# Mutating a nanobody against a Paenibacillus DUF6188 family protein

The target is a DUF6188 family protein from Paenibacillus, possibly one domain of it: MQRNTSNINFVSVIGQKVNEINRMYPILILDDGHLTIECPWRLRKGNRVIVGQPETKIEDKKDKAFLEFEEALVGNTIKDIIHYEDISDLSVAFDGDVYLDLFHDSSWYEGWQLQGPGSFFVVSTPGGGYSHWKED

The starting nanobody, numbered sequentially along its chain: QVQLQESGGGLVQAGGSLRLSCKASGIIVSEAIMTWYRQAPGKERELVALIDRYGDSMTVDSVKGRFTISRDNVQNTVYLEMNNLKPEDTAVYYCNAGSLVERRAYWGQGTQVTVSS

Predicted complex (target, then binder):
């Protein structure tokens, strides 16, 4: 069964490079924008999990987990973005068969925010919705 | 109507300091992800600093230790304190609000910072 994807046009974000990562949340700092992650996530290569959010919650594993996360993503380029509209999970594909999956998990808080060039801004909203008005 | 008004730019000698202000109307800065961007001549716009709705903040590595973002919720204003300025900090600085209530992003008109050697 295929999950439905949203009608959001990610063209302006595709091709953006990750310039650096702040470990708060974390936040990906893009060429022109950011991806702020306030929900569970995993990083994978193909179908293999490389590192996930749980490892960042373990004191003696968190530094290595963030280093793996940073080594895979800093300097890497966004190749595609899939937004699953049913519950606002997000999958971000990068060069090198690398994927970052975000899982909206809160009925009370936002999960992730993606800002790109111009007025591009998408928010996963409490309960699994999302908000993005159409570009002018 | 949402407006973001930057101020505090100008000409400054290398090693000097400036404080930029971004006064918001039509949105509440504590209900947004507030960011400062800059764009130098001939270069792409780049994110410089971010403060979230909880007051947690970051600056990018190129300005870490020199720039500080802060917020005054009473004045509905976001600041960028810029110390030990270098000629490479010369740019137009833009305030951006990713409003979680309005669910869109807004830009200010920008303020010029010129750092002479």
């Amino acid at each position: 069964m295929q999950r439905n994807t949203s009608n959001i046009n990610f063209v302006s974000v595709i091709g953006q490079k990750v310039n650096e990562i702040n470990r708060m949340y974390p936040i990906l700092i893009l060429d022109d924008g950011h991806l702020t992650i306030e929900c569970p996530w995993r990083l994978r290569k193909g179908n293999r999990v490389i590192v996930g959010q749980p490892e960042t919650k373990i004191e003696d594993k968190k530094d290595k987990a963030f280093l793996e996360f940073e080594e895979a993503l800093v300097g890497n380029t966004i190749k595609d973005i899939i937004h699953y509209e049913d519950i606002s999970d997000l999958s971000v594909a990068f060069d090198g068969d690398v994927y970052l999956d975000l899982f909206h998990d809160s009925s009370w808080y936002e999960g992730w925010q993606l800002q790109g060039p111009g007025s591009f801004f998408v928010v996963s909203t409490p309960g699994g919705g999302y908000s993005h008005w159409k570009e002018d | 109507q949402v407006q973001l008004q930057e101020s505090g730019g100008g000409l400054v000698q290398a090693g000097g300091s400036l404080r930029l202000s971004c006064k918001a109307s039509g949105i509440i800065v504590s209900e947004a992800i507030m960011t400062w961007y800059r764009q130098a001549p001939g270069k792409e716009r780049e994110l410089v600093a971010l403060i979230d709705r909880y007051g947690d903040s970051m600056t990018v590595d190129s300005v870490k230790g020199r720039f500080t973002i802060s917020r005054d919720n009473v004045q509905n204003t976001v600041y960028l304190e810029m110390n030990n300025l270098k000629p490479e900090d010369t740019a137009v600085y833009y305030c951006n609000a990713g409003s979680l209530v309005e669910r869109r992003a807004y830009w200010g008109q920008g303020t010029q910072v010129t750092v002479s050697s």

All structures and binding effects here are model predictions, so experiments might show something different.

## Trial 1

The binder changes I to S at position 33 and D to G at position 52. I33 rests against target H34 and Q113, while D52 hydrogen-bonds to target Y25. The pair is predicted to be severely damaging. No reliable binding pose emerges, perhaps because the smaller residues give up both packing and a polar anchor.

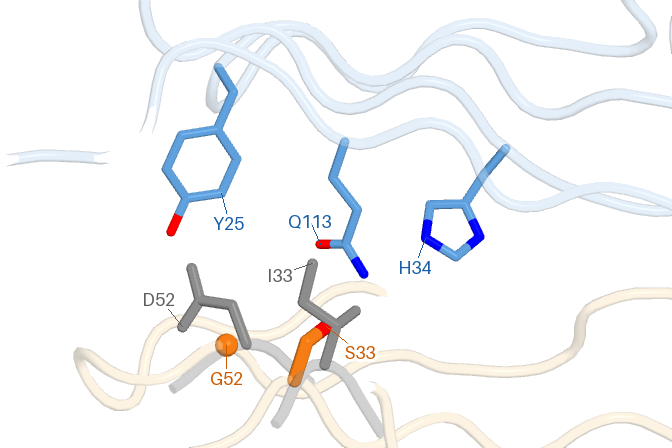
I to S at position 33 and D to G at position 52 (old side chains gray, new orange), with target Y25, H34 and Q113 in blue. Throughout, dashed lines are the polar contacts of just the one model drawn; the text goes by what most predictions agree on, which may be fewer bonds.

## Trial 2

Next come S to V at position 57 and M to K at position 58, in CDR2. S57 grazes target M24, and M58 lies against target N22, M24 and I29. These mutations are predicted to be very damaging, leaving the binder's placement uncertain. Lysine's charge probably suits this largely nonpolar patch poorly.

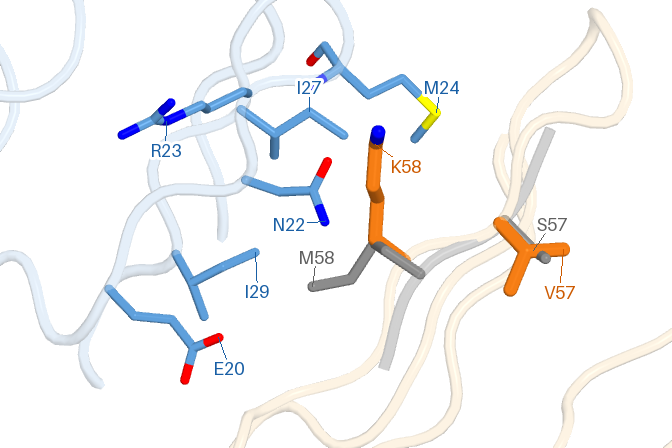
S to V at position 57 and M to K at position 58, overlaid on the earlier pose near target N22, M24 and I29.

## Trial 3

This trial combines I to T at position 28, V to S at position 101 and A to I at position 105. Only A105 has a steady partner, target F121. The combination is predicted to be damaging. I105 additionally reaches target Q115 and S119 while the other two stay unengaged, so the contacts do not explain the loss.

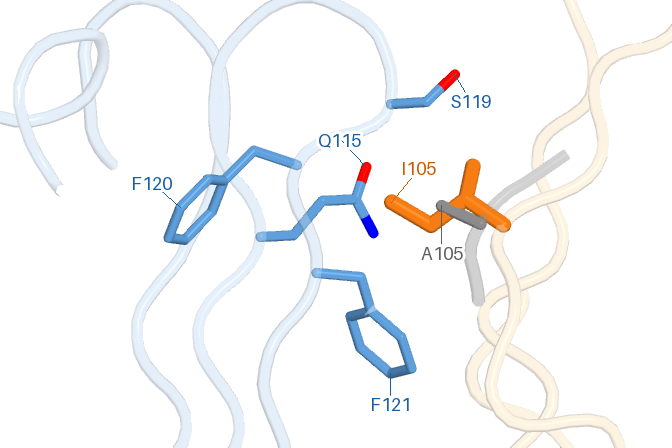
A to I at position 105, beside target Q115, S119 and F121.

## Trial 4

The mutations are D to N at position 56 and L to Y at position 100. D56 touches target M24, and L100 meets target F121 and V123. The result is predicted to be strongly damaging, with no dependable pose. Tyrosine may be too bulky for leucine's place, though its effect is not isolated.

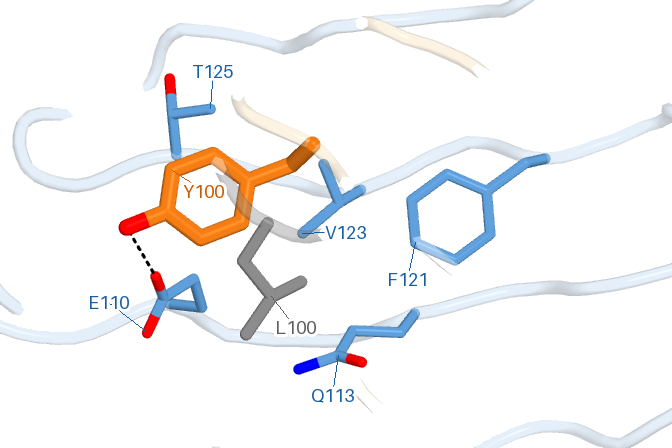
L to Y at position 100, near target E110, F121 and V123.

## Trial 5

The binder takes R to S at position 53, Y to N at position 54 and R to D at position 104. R53 forms salt bridges with target E38 and E110, Y54 brushes target Y25, E38 and Y109, and R104 leans on target W133. Together the mutations are predicted to be severely damaging. No convincing complex forms, plausibly because positive charge is lost beside an acidic patch.

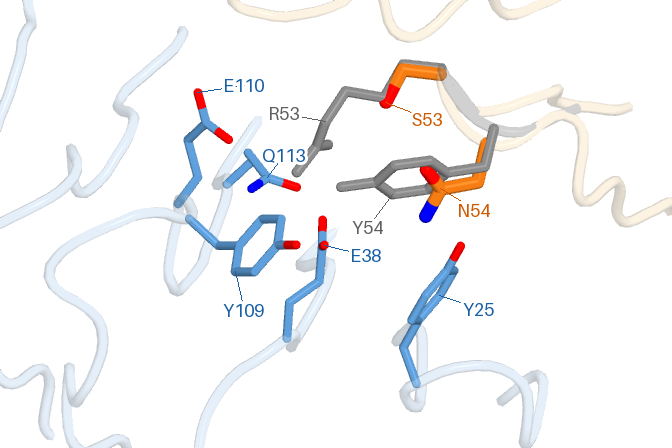
R to S at position 53 and Y to N at position 54, overlaid on the earlier pose near target E38 and E110.

## Trial 6

Here T to A at position 35 accompanies T to M at position 59. T35 lightly touches target H34 and Q115, and T59 skims target E20. The pair is predicted to be tolerated, with essentially no change, so the start remains the running best. A35 has no steady partner and M59 still skims E20. New contacts from binder Y37 and R45 may offset losses at Y37 and L100.

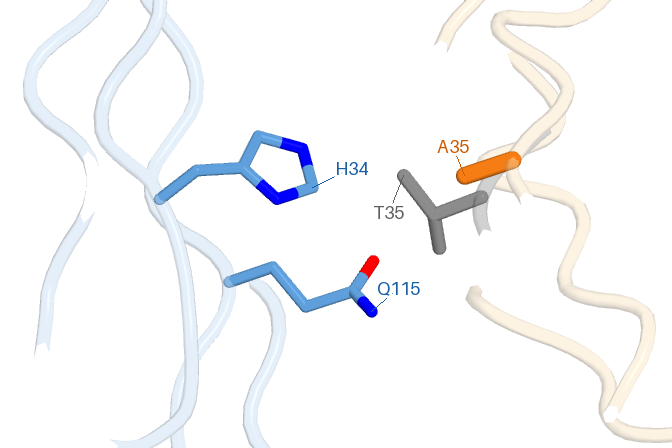
T to A at position 35, beside target H34 and Q115.

## Trial 7

R to I at position 53 comes with L to S at position 100. R53 pairs with target E38 and E110, while L100 covers target F121 and V123. This variant is predicted to be highly damaging and cannot be placed reliably. Lost charge pairing, lost hydrophobic packing or both could be responsible.

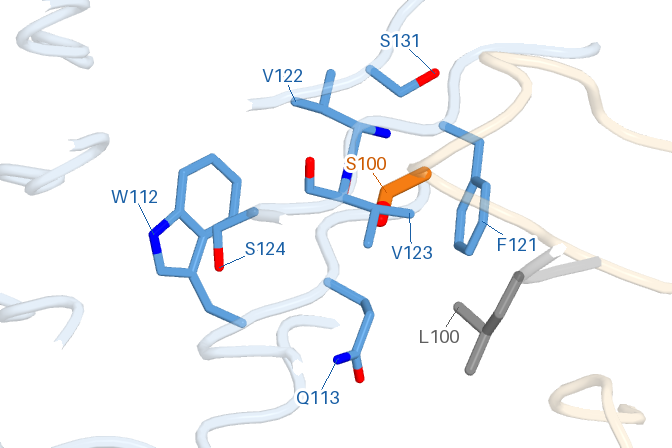
L to S at position 100, overlaid on the earlier pose near target F121 and V123.

## Trial 8

The mutations are I to W at position 33, G to L at position 98 and A to I at position 105. I33 contacts target H34 and Q113; G98 grazes target F121, and A105 rests on it. The set is predicted to be advantageous and becomes the running best.

W33 meets target Q113, L98 spans target Q113, Q115 and F121, and I105 touches target S119 and F121. Fuller coverage of these strands probably outweighs the lost hydrogen bonds to Q115 and the lost salt bridge between binder R53 and target E38.

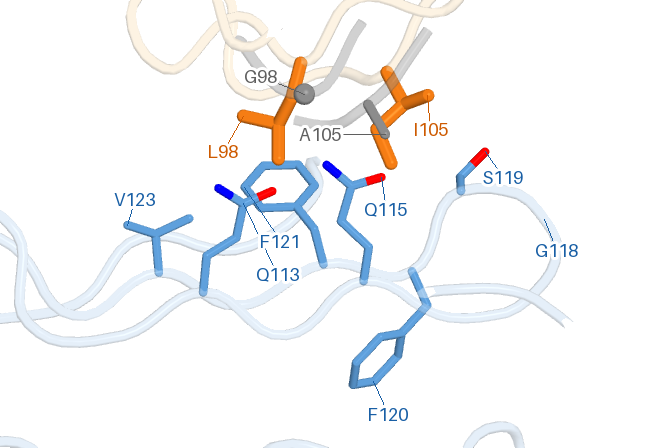
G to L at position 98 and A to I at position 105, near target Q113, Q115, S119 and F121.

## Trial 9

CDR2 receives L to P at position 50 and Y to N at position 54. L50 brushes target H34, while Y54 lies against target Y109 and hydrogen-bonds to E110. The effect is predicted to be severely damaging, without a trustworthy pose. Proline, which lacks a backbone hydrogen-bond donor, may distort the binder's strand.

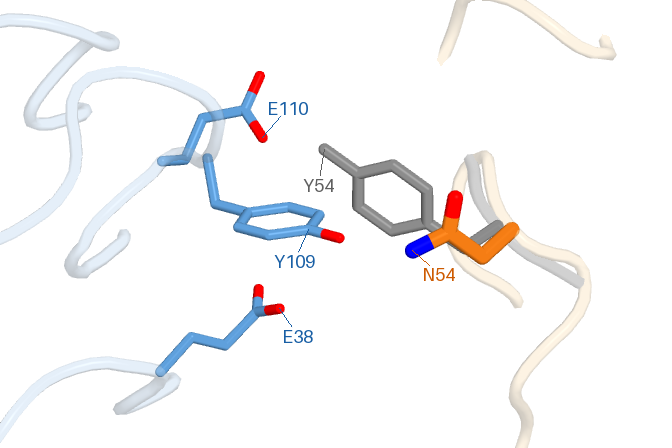
Y to N at position 54, overlaid on the earlier pose near target E38, Y109 and E110.

## Trial 10

This trial makes M to Y at position 58 and L to Q at position 98. M58 touches target N22, and L98 covers target Q113, Q115 and F121. The pair is predicted to be very damaging. No clear binding mode remains; a rigid ring may fit poorly at 58, or a polar amide poorly beside F121.

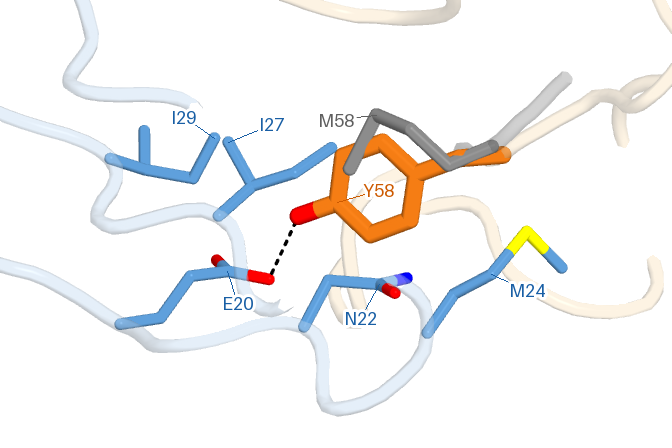
M to Y at position 58, near target N22, M24 and I29.

## Trial 11

CDR3 changes L to G at position 98 and E to R at position 102. L98 sits on target Q113, Q115 and F121, whereas E102 just reaches target K134. These mutations are predicted to be strongly damaging. Neither new residue holds a steady contact, and binder L100 and R103 lose interactions, suggesting that glycine leaves a gap and loosens the loop.

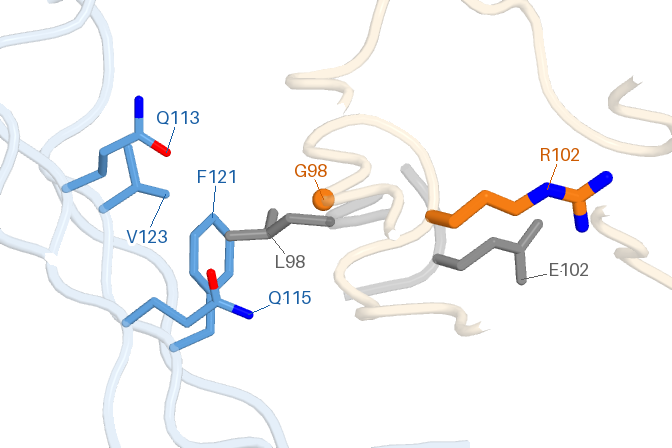
L to G at position 98 and E to R at position 102, with target Q113, Q115 and F121.

## Trial 12

The binder takes D to N at position 56 and R to E at position 103. D56 skims target M24 and Y25. R103 hydrogen-bonds to the backbone of target H132 and K134 and lies against K134. Predicted to be advantageous, both mutations join the running best.

N56 hydrogen-bonds to target Y25. E103 keeps the backbone bond to K134, adds a salt bridge with it and hydrogen-bonds to target S131. Placing an opposite charge beside that lysine likely helps, though N56 may share the credit.

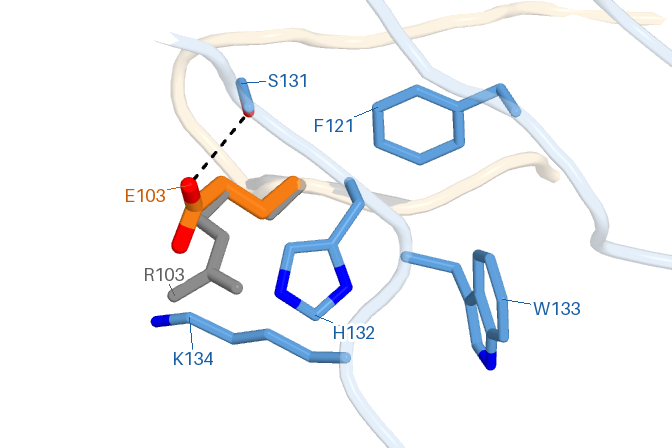
R to E at position 103, beside target S131, H132 and K134.

## Trial 13

L to G at position 98 is paired with I to N at position 105. Both old residues contact target Q115 and F121, with L98 also on Q113 and I105 on S119. The variant is predicted to be severely damaging. N105 hydrogen-bonds to the backbone of target S119, but G98 only grazes F121. The polar gain apparently cannot replace the nonpolar packing.

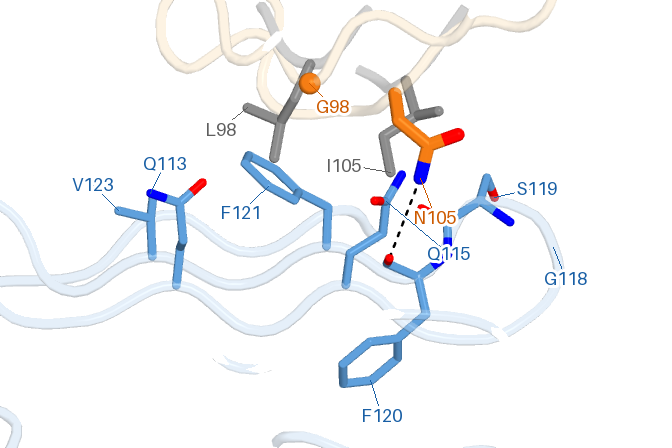
L to G at position 98 and I to N at position 105, near target Q115, S119 and F121.

## Trial 14

Next are N to Y at position 56 and L to M at position 98. N56 hydrogen-bonds to target Y25, and L98 touches target Q113, Q115 and F121. The pair is predicted to be highly damaging. Y56 meets Y25 without the bond, and M98 trades Q115 for target V123. The lost bond or leucine's branched shape may matter.

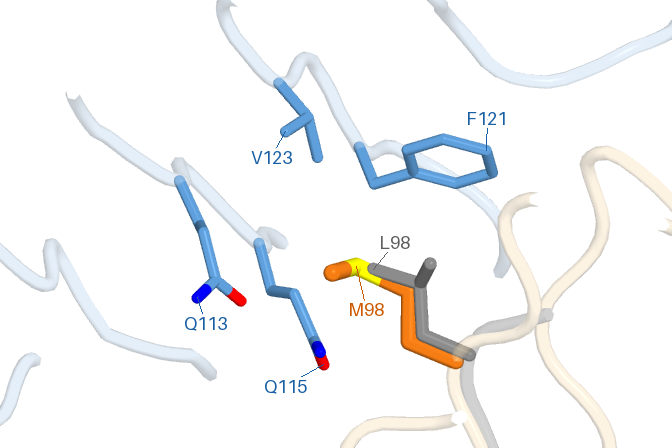
L to M at position 98, among target Q113, Q115, F121 and V123.

## Trial 15

The mutations are M to S at position 34 and Y to D at position 54. M34 has no steady target partner, while Y54 hydrogen-bonds to target E110. The pair is predicted to be advantageous and enters the running best. Neither new residue steadily touches the target. Binder W33 gains target T36 and L98 loses target Q115, which leaves the improvement without a clear explanation.

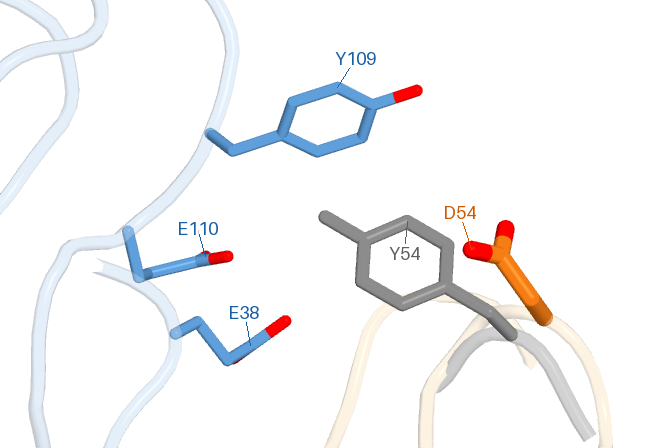
Y to D at position 54, near target E38, Y109 and E110.

## Trial 16

CDR3 receives L to F at position 100 and E to I at position 103. L100 contacts target E110 and V123, and E103 pairs with target K134. This is predicted to be damaging. F100 keeps only E110, while I103 settles against target F121, V123 and S131. That packing probably fails to repay the lost salt bridge and leucine's fit.

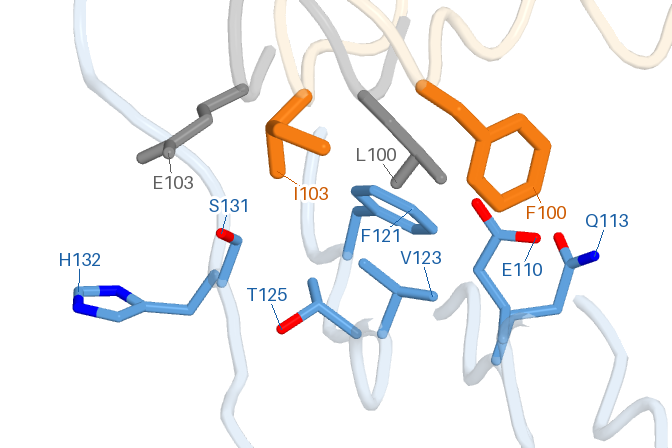
L to F at position 100 and E to I at position 103, near target E110, F121, V123 and S131.

## Trial 17

Three starting residues return: W to I at position 33, L to G at position 98 and I to A at position 105. W33 now touches target Y25, T36, E38 and Q113, while L98 and I105 together cover target Q113, Q115 and F121. The reversal is predicted to be severely damaging. No reliable pose survives, suggesting that the interface still depends on this group of larger side chains.

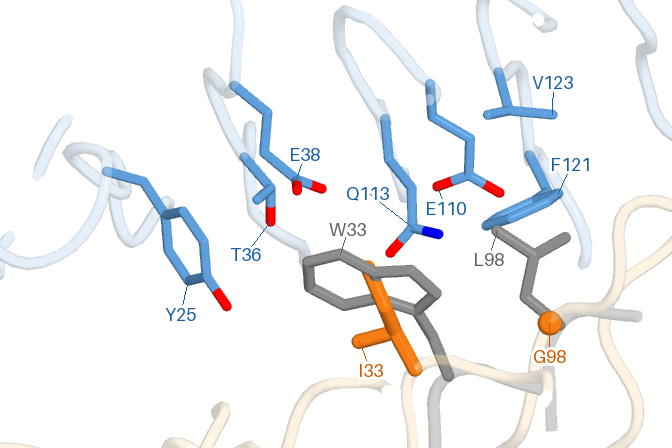
W to I at position 33 and L to G at position 98, near target Y25, T36, Q113 and F121.

## Trial 18

The binder changes L to A at position 98 and L to I at position 100. L98 rests on target Q113 and F121, and L100 on target E110 and V123. The pair is predicted to be damaging. I100 keeps both partners but A98 loses Q113, so alanine's shorter reach is the likelier cause.

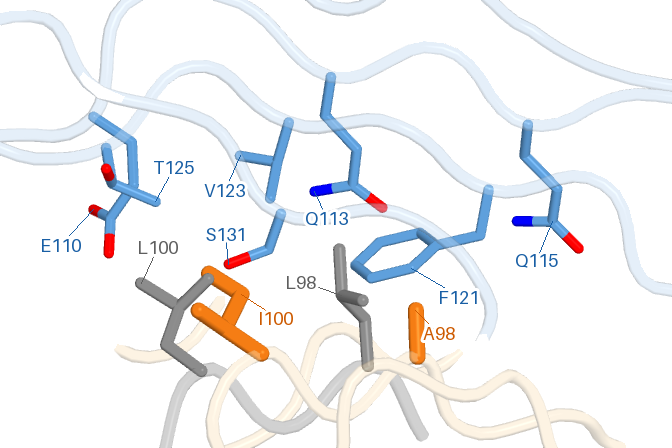
L to A at position 98 and L to I at position 100, near target E110, Q113, F121 and V123.

## What this target wants from a binder

The best design overall comes from trial 15. It carries W33, S34, D54, N56, L98, E103 and I105, and is predicted to be far better than the start.

Its sequence: QVQLQESGGGLVQAGGSLRLSCKASGIIVSEAWSTWYRQAPGKERELVALIDRDGNSMTVDSVKGRFTISRDNVQNTVYLEMNNLKPEDTAVYYCNALSLVEERIYWGQGTQVTVSS

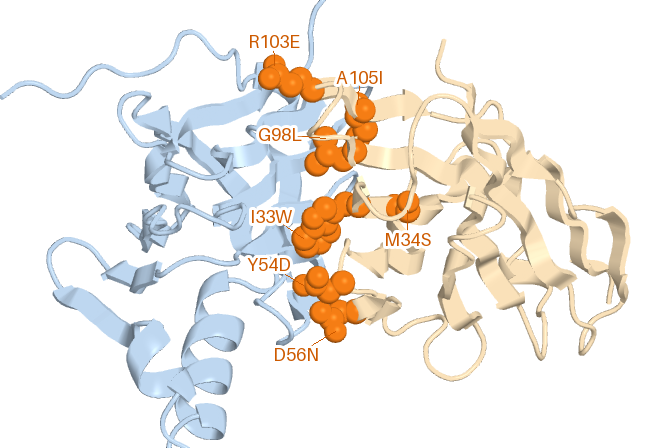
The final complex, with the target pale blue, the binder pale orange and side chains that differ from the start as orange spheres.

The predictions favor substantial hydrophobic side chains over the target strands bearing Q113, Q115 and F121. Binder W33, L98 and I105 supply these as a group, with L100 alongside on target V123. Every variant replacing L98 or L100 fares worse, though each also carries another mutation.

Around this core, they favor matched charges, with binder R53 at target E110, E103 at target K134 and framework R45 at target D32. The favored design also keeps hydrogen bonds from binder D52 to target Y25 and from binder Y37 and N96 to target Q115, plus flexible, nonpolar M58 against target M24 and I29.

Judging from these combined mutations, the predictions argue against small or polar residues in the hydrophobic core, aromatic rings at binder position 100, lysine or tyrosine at 58, proline at 50 and losing the positive charge at 53.